Interviewer: The target is a Kazal-like domain-containing protein from Bacteroidota.

Target sequence: MKKFLSLLALPLLLAACQRETAPTSDCIDTSKIRKDAMCTMEYAPVCGCDGKTYGNACQATNAGVTKFTQGACAGQ

Starting nanobody: QVQLQESGGGLVQPGGSLRLSCAASGTPSSLYYAGWYRQAPGKERELVASITYGGNALYAESVEGRFTISRDNVKNTLYLQMNSLKPEDTAMYYCRDLMSGSWGQGTQVTVSS

The two are predicted to dock like this:
């Protein structure tokens, strides 16, 4: 008999790149965290290297983020 | 309103380097939060790097490790050192005061093999 169920196991192998697994110690520079710094209210989202969407680059910078990609993180 | 003037663009071969400058003037002439943007033909203008008055920098992943943003607060000048240039870096580069939203006129960077 031919195996018809082998195709269902393959989708789990495609999740090799997880957005929440970004290395936070290389991403966040704690010396750069500014809890009280003002940011503009411009909405121009960036996806931080920590996998978190920031409303703009100023907010990411004040959270200590050092790198980003354009736009909101996938699924956010 | 701050006025911004970029310079230092040009034509370079892949792997080459350029240093962009952005001189701020006007009232006020100080940049609290500033950045470099770029716009390739047919694409939206995108943030490349930004820097706070205190020197905290943030980079797009596409340029991290190759580009360095810096500032001279005495001269009110913003810099972008671009190393290991690639054809995909070809764009008009703009300086922006991110507090006021003011833009410079742009300087062209062309990386061509």
């Amino acid at each position: 008999m031919k195996k018809f169920l082998s195709l269902l196991a393959l989708p789990l192998l495609l999740a090799a790149c997880q957005r929440e697994t970004a290395p936070t110690s290389d991403c966040i520079d704690t010396s750069k965290i500014r809890k009280d710094a003002m940011c503009t209210m411009e909405y121009a989202p960036v996806c931080g290297c920590d996998g978190k969407t920031y409303g703009n680059a100023c907010q990411a910078t004040n959270a200590g983020v050092t790198k980003f990609t354009q736009g909101a993180c996938a699924g956010q | 309103q701050v006025q911004l003037q970029e310079s230092g663009g040009g034509l370079v071969q892949p792997g080459g380097s350029l240093r962009l400058s952005c001189a701020a003037s006007g009232t006020p002439s100080s940049l609290y939060y500033a950045g470099w943007y770029r716009q390739a033909p047919g694409k939206e203008r995108e943030l490349v790097a930004s820097i706070t008055y205190g020197g905290n920098a943030l980079y797009a992943e596409s340029v991290e490790g190759r580009f360095t943003i810096s500032r001279d607060n005495v001269k009110n000048t913003l810099y972008l050192q671009m190393n290991s240039l690639k054809p995909e870096d070809t764009a008009m580069y703009y300086c922006r005061d991110l507090m006021s939203g003011s833009w410079g006129q742009g300087t062209q960077v062309t990386v061509s093999s």

Designer: All structures and binding effects here come from computation, not measurement.

Interviewer: Numbering sequentially along the nanobody, what does serine 29 to isoleucine do?

Designer: Its predicted effect is positive, and this candidate becomes the parent sequence. The starting nanobody has no reliable modelled pose, whereas this one does. Ile29, in CDR1, makes no lasting contact with the target, so any help is presumably indirect.

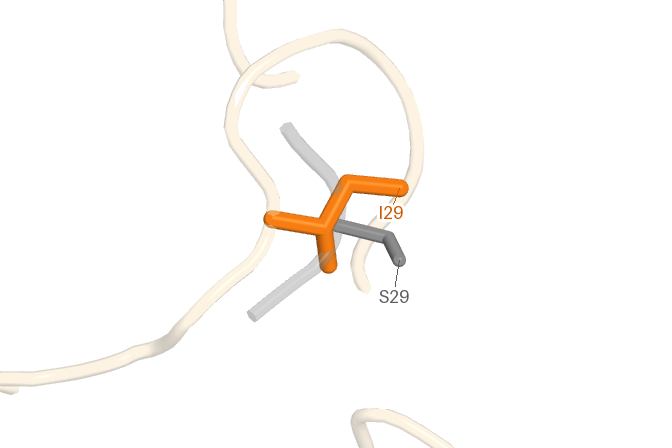
Serine 29 to isoleucine, with no target residue near enough to draw; close-ups show old side chains gray, new ones orange and target residues blue. Here and below, any dashes link polar atoms that lie close in one sampled model; the text follows the consensus of the predictions, so the two can differ.

Interviewer: What about leucine 58 to valine, arginine 96 to histidine and methionine 99 to alanine?

Designer: The predicted effect is strongly negative, with no dependable pose. In the parent, CDR2's Leu58 rests against target Ala57 and Val65 through Phe68. In CDR3, Arg96 forms a salt bridge with target Glu42, and Met99 grazes target Thr40. Shortening all three could cost both packing and charge pairing.

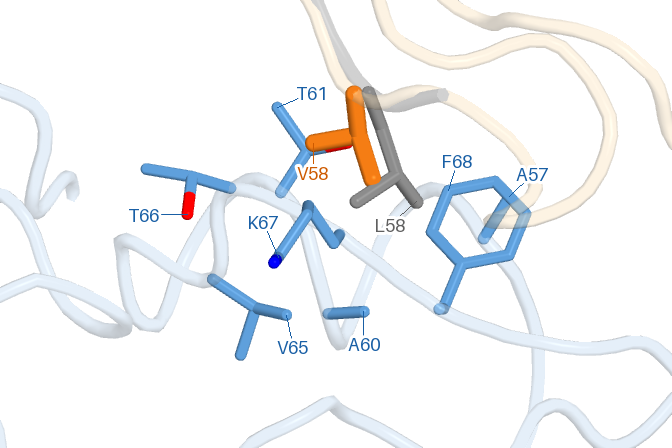
Leucine 58 to valine, with target Ala57, Thr61 and Val65 through Phe68.

Interviewer: And leucine 58 to lysine?

Designer: Strongly negative in the prediction, and the pose becomes uncertain. Lysine would bring a charge to the largely nonpolar patch around target Ala57, Val65 and Phe68, which probably suits leucine's shape and hydrophobicity better.

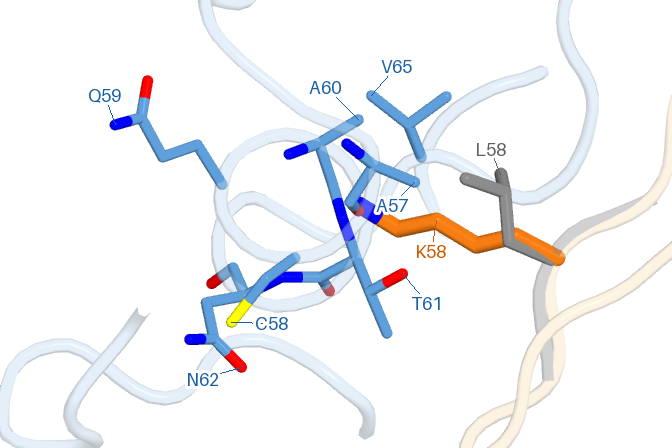
Leucine 58 to lysine, laid onto the parent's pose, near target Ala57, Thr61 and Val65.

Interviewer: How does tyrosine 33 to arginine fare with arginine 96 to alanine?

Designer: The pair has a large negative predicted effect and leaves no clear pose. The parent's Tyr33, in CDR1, lies against target Cys58 and hydrogen-bonds to its backbone. This candidate removes that ring along with the charge that pairs with target Glu42, so either loss could matter.

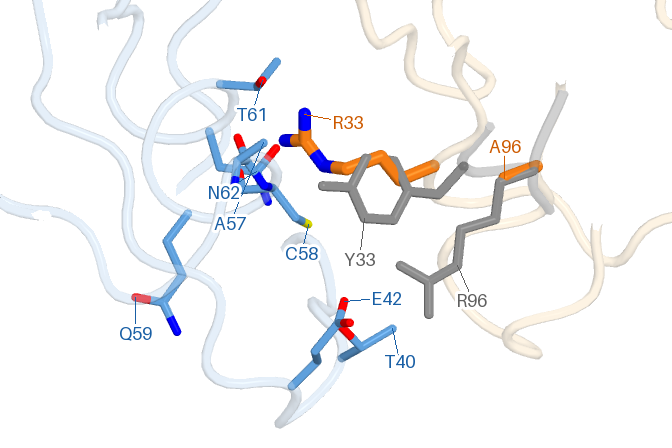
Tyrosine 33 to arginine and arginine 96 to alanine, laid onto the parent's pose, near target Glu42 and Cys58.

Interviewer: Take tyrosine 32 to isoleucine, tyrosine 33 to asparagine and leucine 58 to phenylalanine.

Designer: Their predicted effect is strongly negative, and docking is unresolved. Tyr32 has no stable target contact in this parent. Asparagine may cover target Cys58 poorly, and phenylalanine may crowd Leu58's site, but their effects cannot be separated.

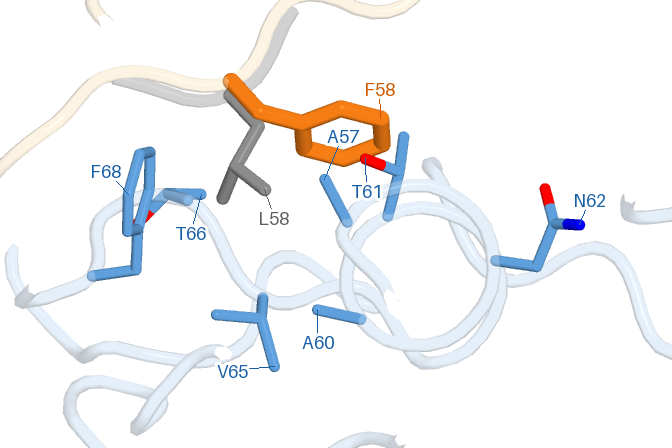
Leucine 58 to phenylalanine, laid onto the parent's pose, near target Ala57, Val65 and Phe68.

Interviewer: What happens with asparagine 56 to tyrosine?

Designer: The predicted effect is negative. Asn56, in CDR2, sits against target Lys32, and with tyrosine no trustworthy pose emerges. The ring may be too bulky there.

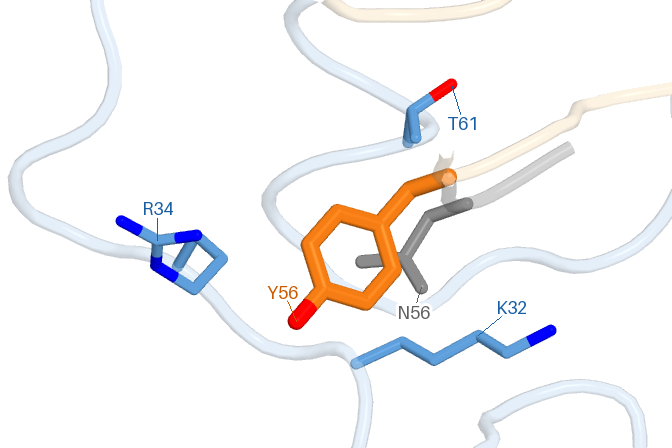
Asparagine 56 to tyrosine, with target Lys32, Arg34 and Thr61.

Interviewer: And leucine 58 to valine by itself?

Designer: That has a large negative predicted effect, enough to unsettle the pose without any CDR3 mutation. Valine is hydrophobic too, but shorter and branched nearer the backbone, so I infer that this patch needs leucine's particular shape.

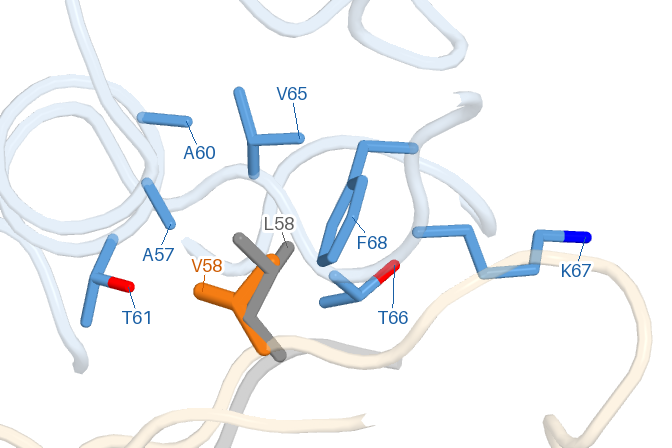
Leucine 58 to valine, with target Ala57, Thr61 and Val65 through Phe68.

Interviewer: What of serine 50 to proline, leucine 58 to tyrosine and leucine 98 to valine?

Designer: Together they are predicted to be strongly negative, with no convincing pose. In the parent, Ser50 brushes target Ala57 and Thr61, while Leu98 brushes target Thr40 and Glu42. Replacing Leu58 is a likely cause, though proline could also distort the start of CDR2.

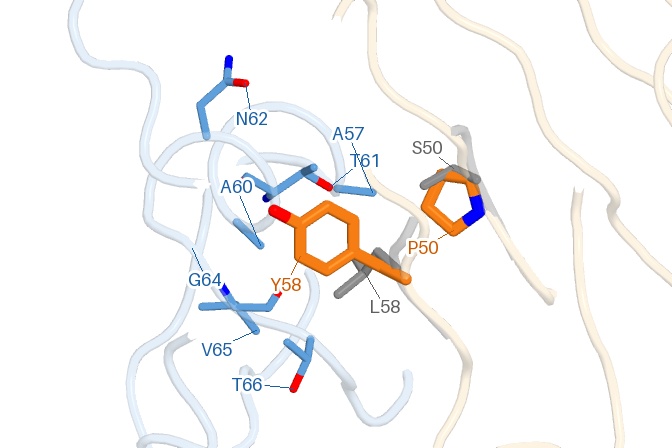
Leucine 58 to tyrosine and serine 50 to proline, laid onto the parent's pose, near target Ala57, Thr61 and Val65.

Interviewer: How about asparagine 56 to lysine with tyrosine 59 to histidine?

Designer: The prediction is a large negative effect and an undefined pose. Lysine would place a positive charge beside target Lys32, which may repel it. The parent's Tyr59 makes backbone-to-backbone hydrogen bonds with target Thr66 and Phe68, and changing it may add to the cost.

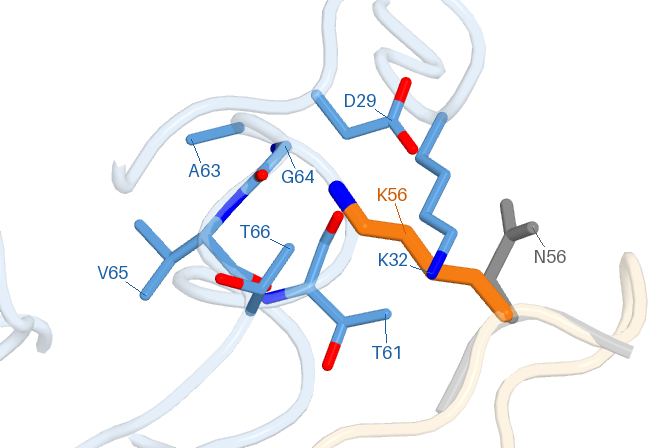
Asparagine 56 to lysine, laid onto the parent's pose, near target Asp29 and Lys32.

Interviewer: What does leucine 98 to methionine do?

Designer: Its predicted effect is positive, so Met98 joins Ile29 in the parent sequence. Leucine lightly touches target Thr40 and Glu42, while methionine keeps only the light touch on Thr40. The contacts don't explain the gain.

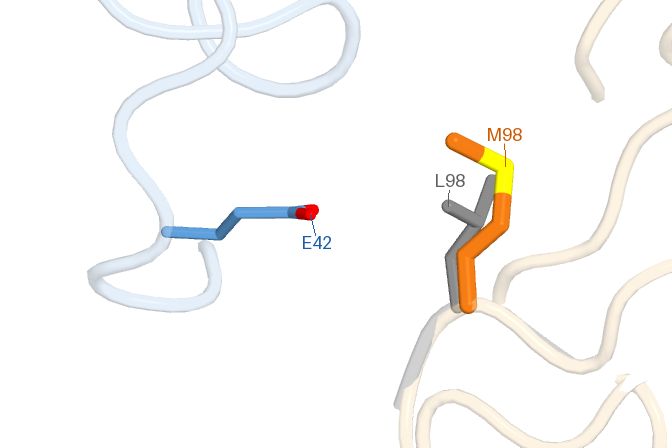
Leucine 98 to methionine, with target Glu42.

Interviewer: And threonine 52 to asparagine, alanine 57 to isoleucine and methionine 99 to threonine?

Designer: Strongly negative, by prediction, and the pose is no longer reliable. In the parent, Thr52 leans on target Thr61, the nanobody's Ala57 skims target Lys32, Val65 and Thr66, and Met99 skims target Thr40. Isoleucine might crowd CDR2, but no single cause is established.

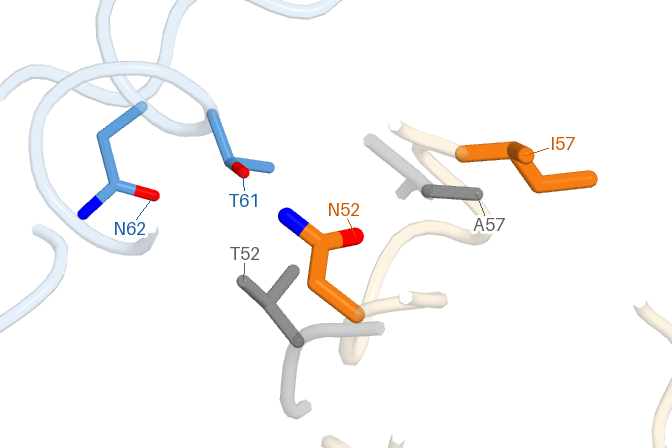
Threonine 52 to asparagine and alanine 57 to isoleucine, with target Thr61 and Asn62.

Interviewer: What about alanine 57 to valine alone?

Designer: The predicted effect is negative. Valine keeps the same faint contacts with target Lys32, Val65 and Thr66, so they offer no explanation. Branching next to Leu58 may be unwelcome, which would also fit the isoleucine candidate.

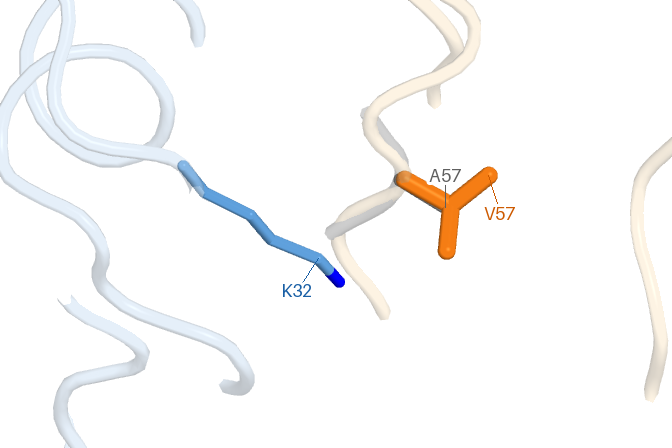
Alanine 57 to valine, with target Lys32.

Interviewer: How does tyrosine 33 to phenylalanine compare?

Designer: Its predicted effect is about neutral, and the parent stays. The ring gives up target Thr40 and the hydrogen bond to target Cys58, but still lies on Cys58 and picks up target Ala57. Elsewhere, Met99 settles onto target Thr40, and the nanobody's Glu61 leaves target Lys67. The hydroxyl appears dispensable.

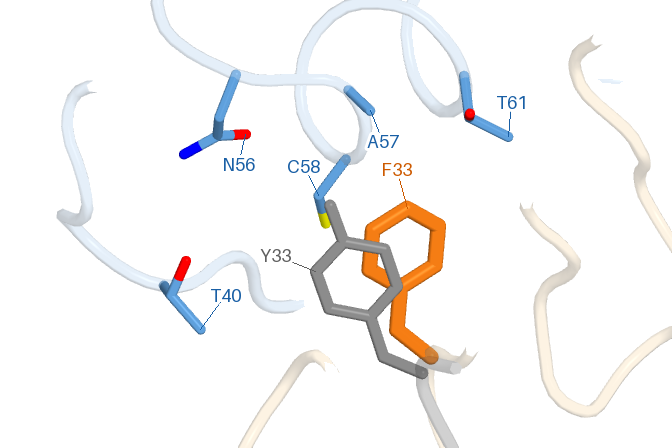
Tyrosine 33 to phenylalanine, with target Thr40, Ala57, Cys58 and Thr61.

Interviewer: And tyrosine 59 to histidine on its own?

Designer: It comes out negative in the prediction. The backbone bonds to target Thr66 and Phe68 persist, while Tyr33 gains contact with target Ala57 and Met99 with target Thr40. None of that explains the decline; perhaps tyrosine supports the nanobody's own strand better.

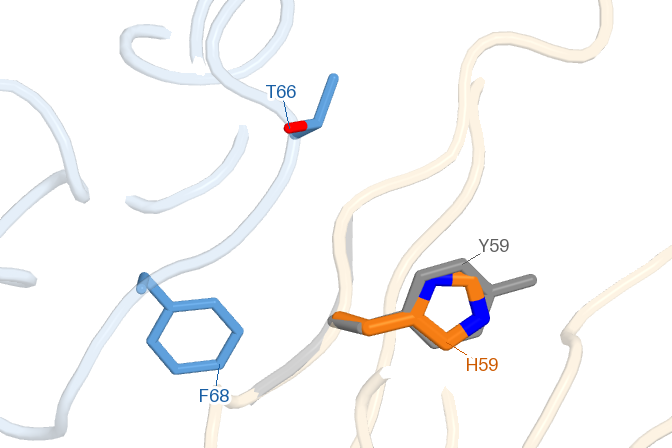
Tyrosine 59 to histidine, with target Thr66 and Phe68.

Interviewer: What follows from serine 30 to arginine, tyrosine 33 to phenylalanine and glycine 54 to glutamate?

Designer: A positive predicted effect, and all three enter the parent sequence. Glu54, in CDR2, forms a salt bridge with target Arg34, where glycine had no lasting contact. Position 30 has none before or after. Phe33 again trades its hydrogen bond and target Thr40 for target Ala57, and Met99 closes on Thr40. Since Phe33 alone is neutral, the salt bridge is a plausible source, though untested separately.

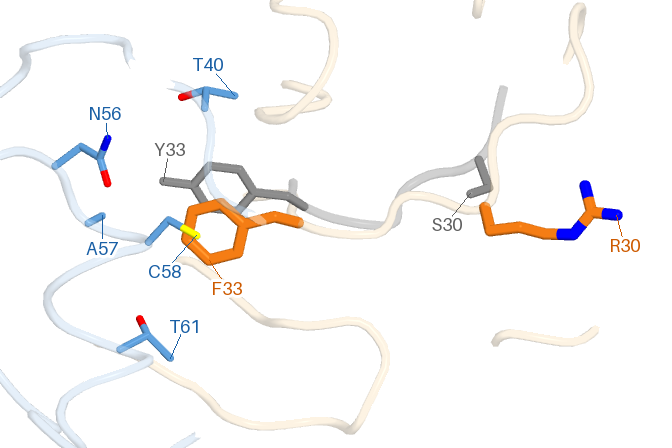
Tyrosine 33 to phenylalanine and serine 30 to arginine, with target Thr40, Ala57, Cys58 and Thr61.

Interviewer: And tyrosine 32 to proline with threonine 52 to serine?

Designer: The predicted effect is positive, and both are kept. Tyr32, which by now rests on target Met38, loses that contact, and position 52 loses its slight touch on target Thr61. Phe33 now reaches Thr61. The smaller residues may let that ring settle, but neither mutation can be credited alone.

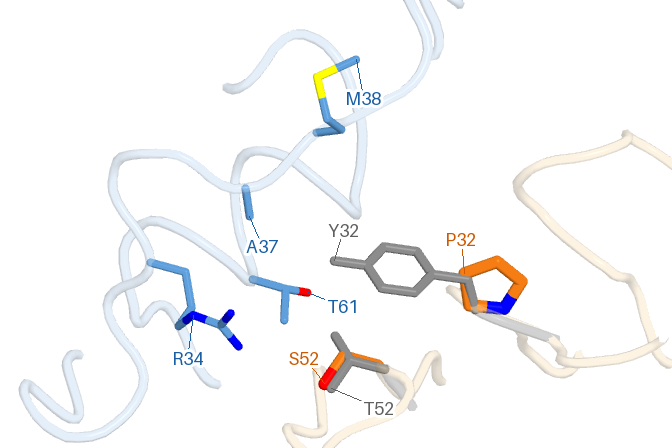
Tyrosine 32 to proline and threonine 52 to serine, with target Arg34, Ala37, Met38 and Thr61.

Interviewer: Which candidate is best overall?

Designer: That last one, carrying Ile29, Arg30, Pro32, Phe33, Ser52, Glu54 and Met98. It is predicted to be far better than the start, with a confidently modelled interface.

Final nanobody: QVQLQESGGGLVQPGGSLRLSCAASGTPIRLPFAGWYRQAPGKERELVASISYEGNALYAESVEGRFTISRDNVKNTLYLQMNSLKPEDTAMYYCRDMMSGSWGQGTQVTVSS

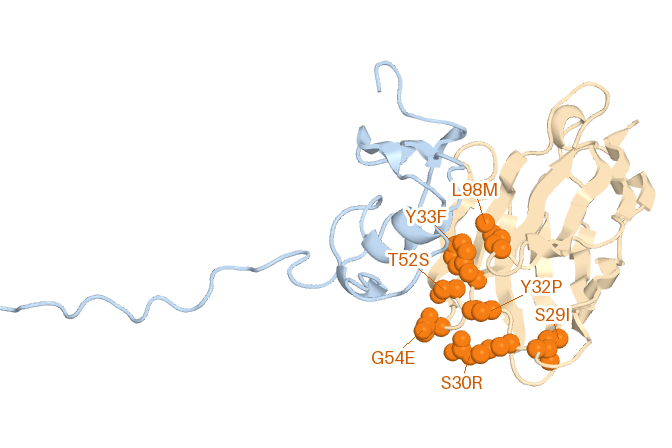
The final complex, target pale blue and nanobody pale orange, with side chains that differ from the start as orange spheres.

Interviewer: What does this target want from a binder?

Designer: The predictions favor leucine at 58, nestled between the target's helical Ala57 and its Val65 to Phe68 stretch. Beside it, Tyr59 and Glu61 pair their backbones with that stretch, while framework Glu46, Leu47, Ala60 and Glu64 line target Lys67, Phe68 and Gln70. Position 33 suits an aromatic ring against target Ala57, Cys58 and Thr61.

The favored design also pairs opposite charges, Arg96 with target Glu42 and Glu54 with target Arg34, and rests Met99 on target Thr40, though none of these is tested in isolation. The predictions prefer methionine to leucine at 98, and argue against valine or lysine at 58, histidine at 59, and larger replacements for the nanobody's Asn56 and Ala57.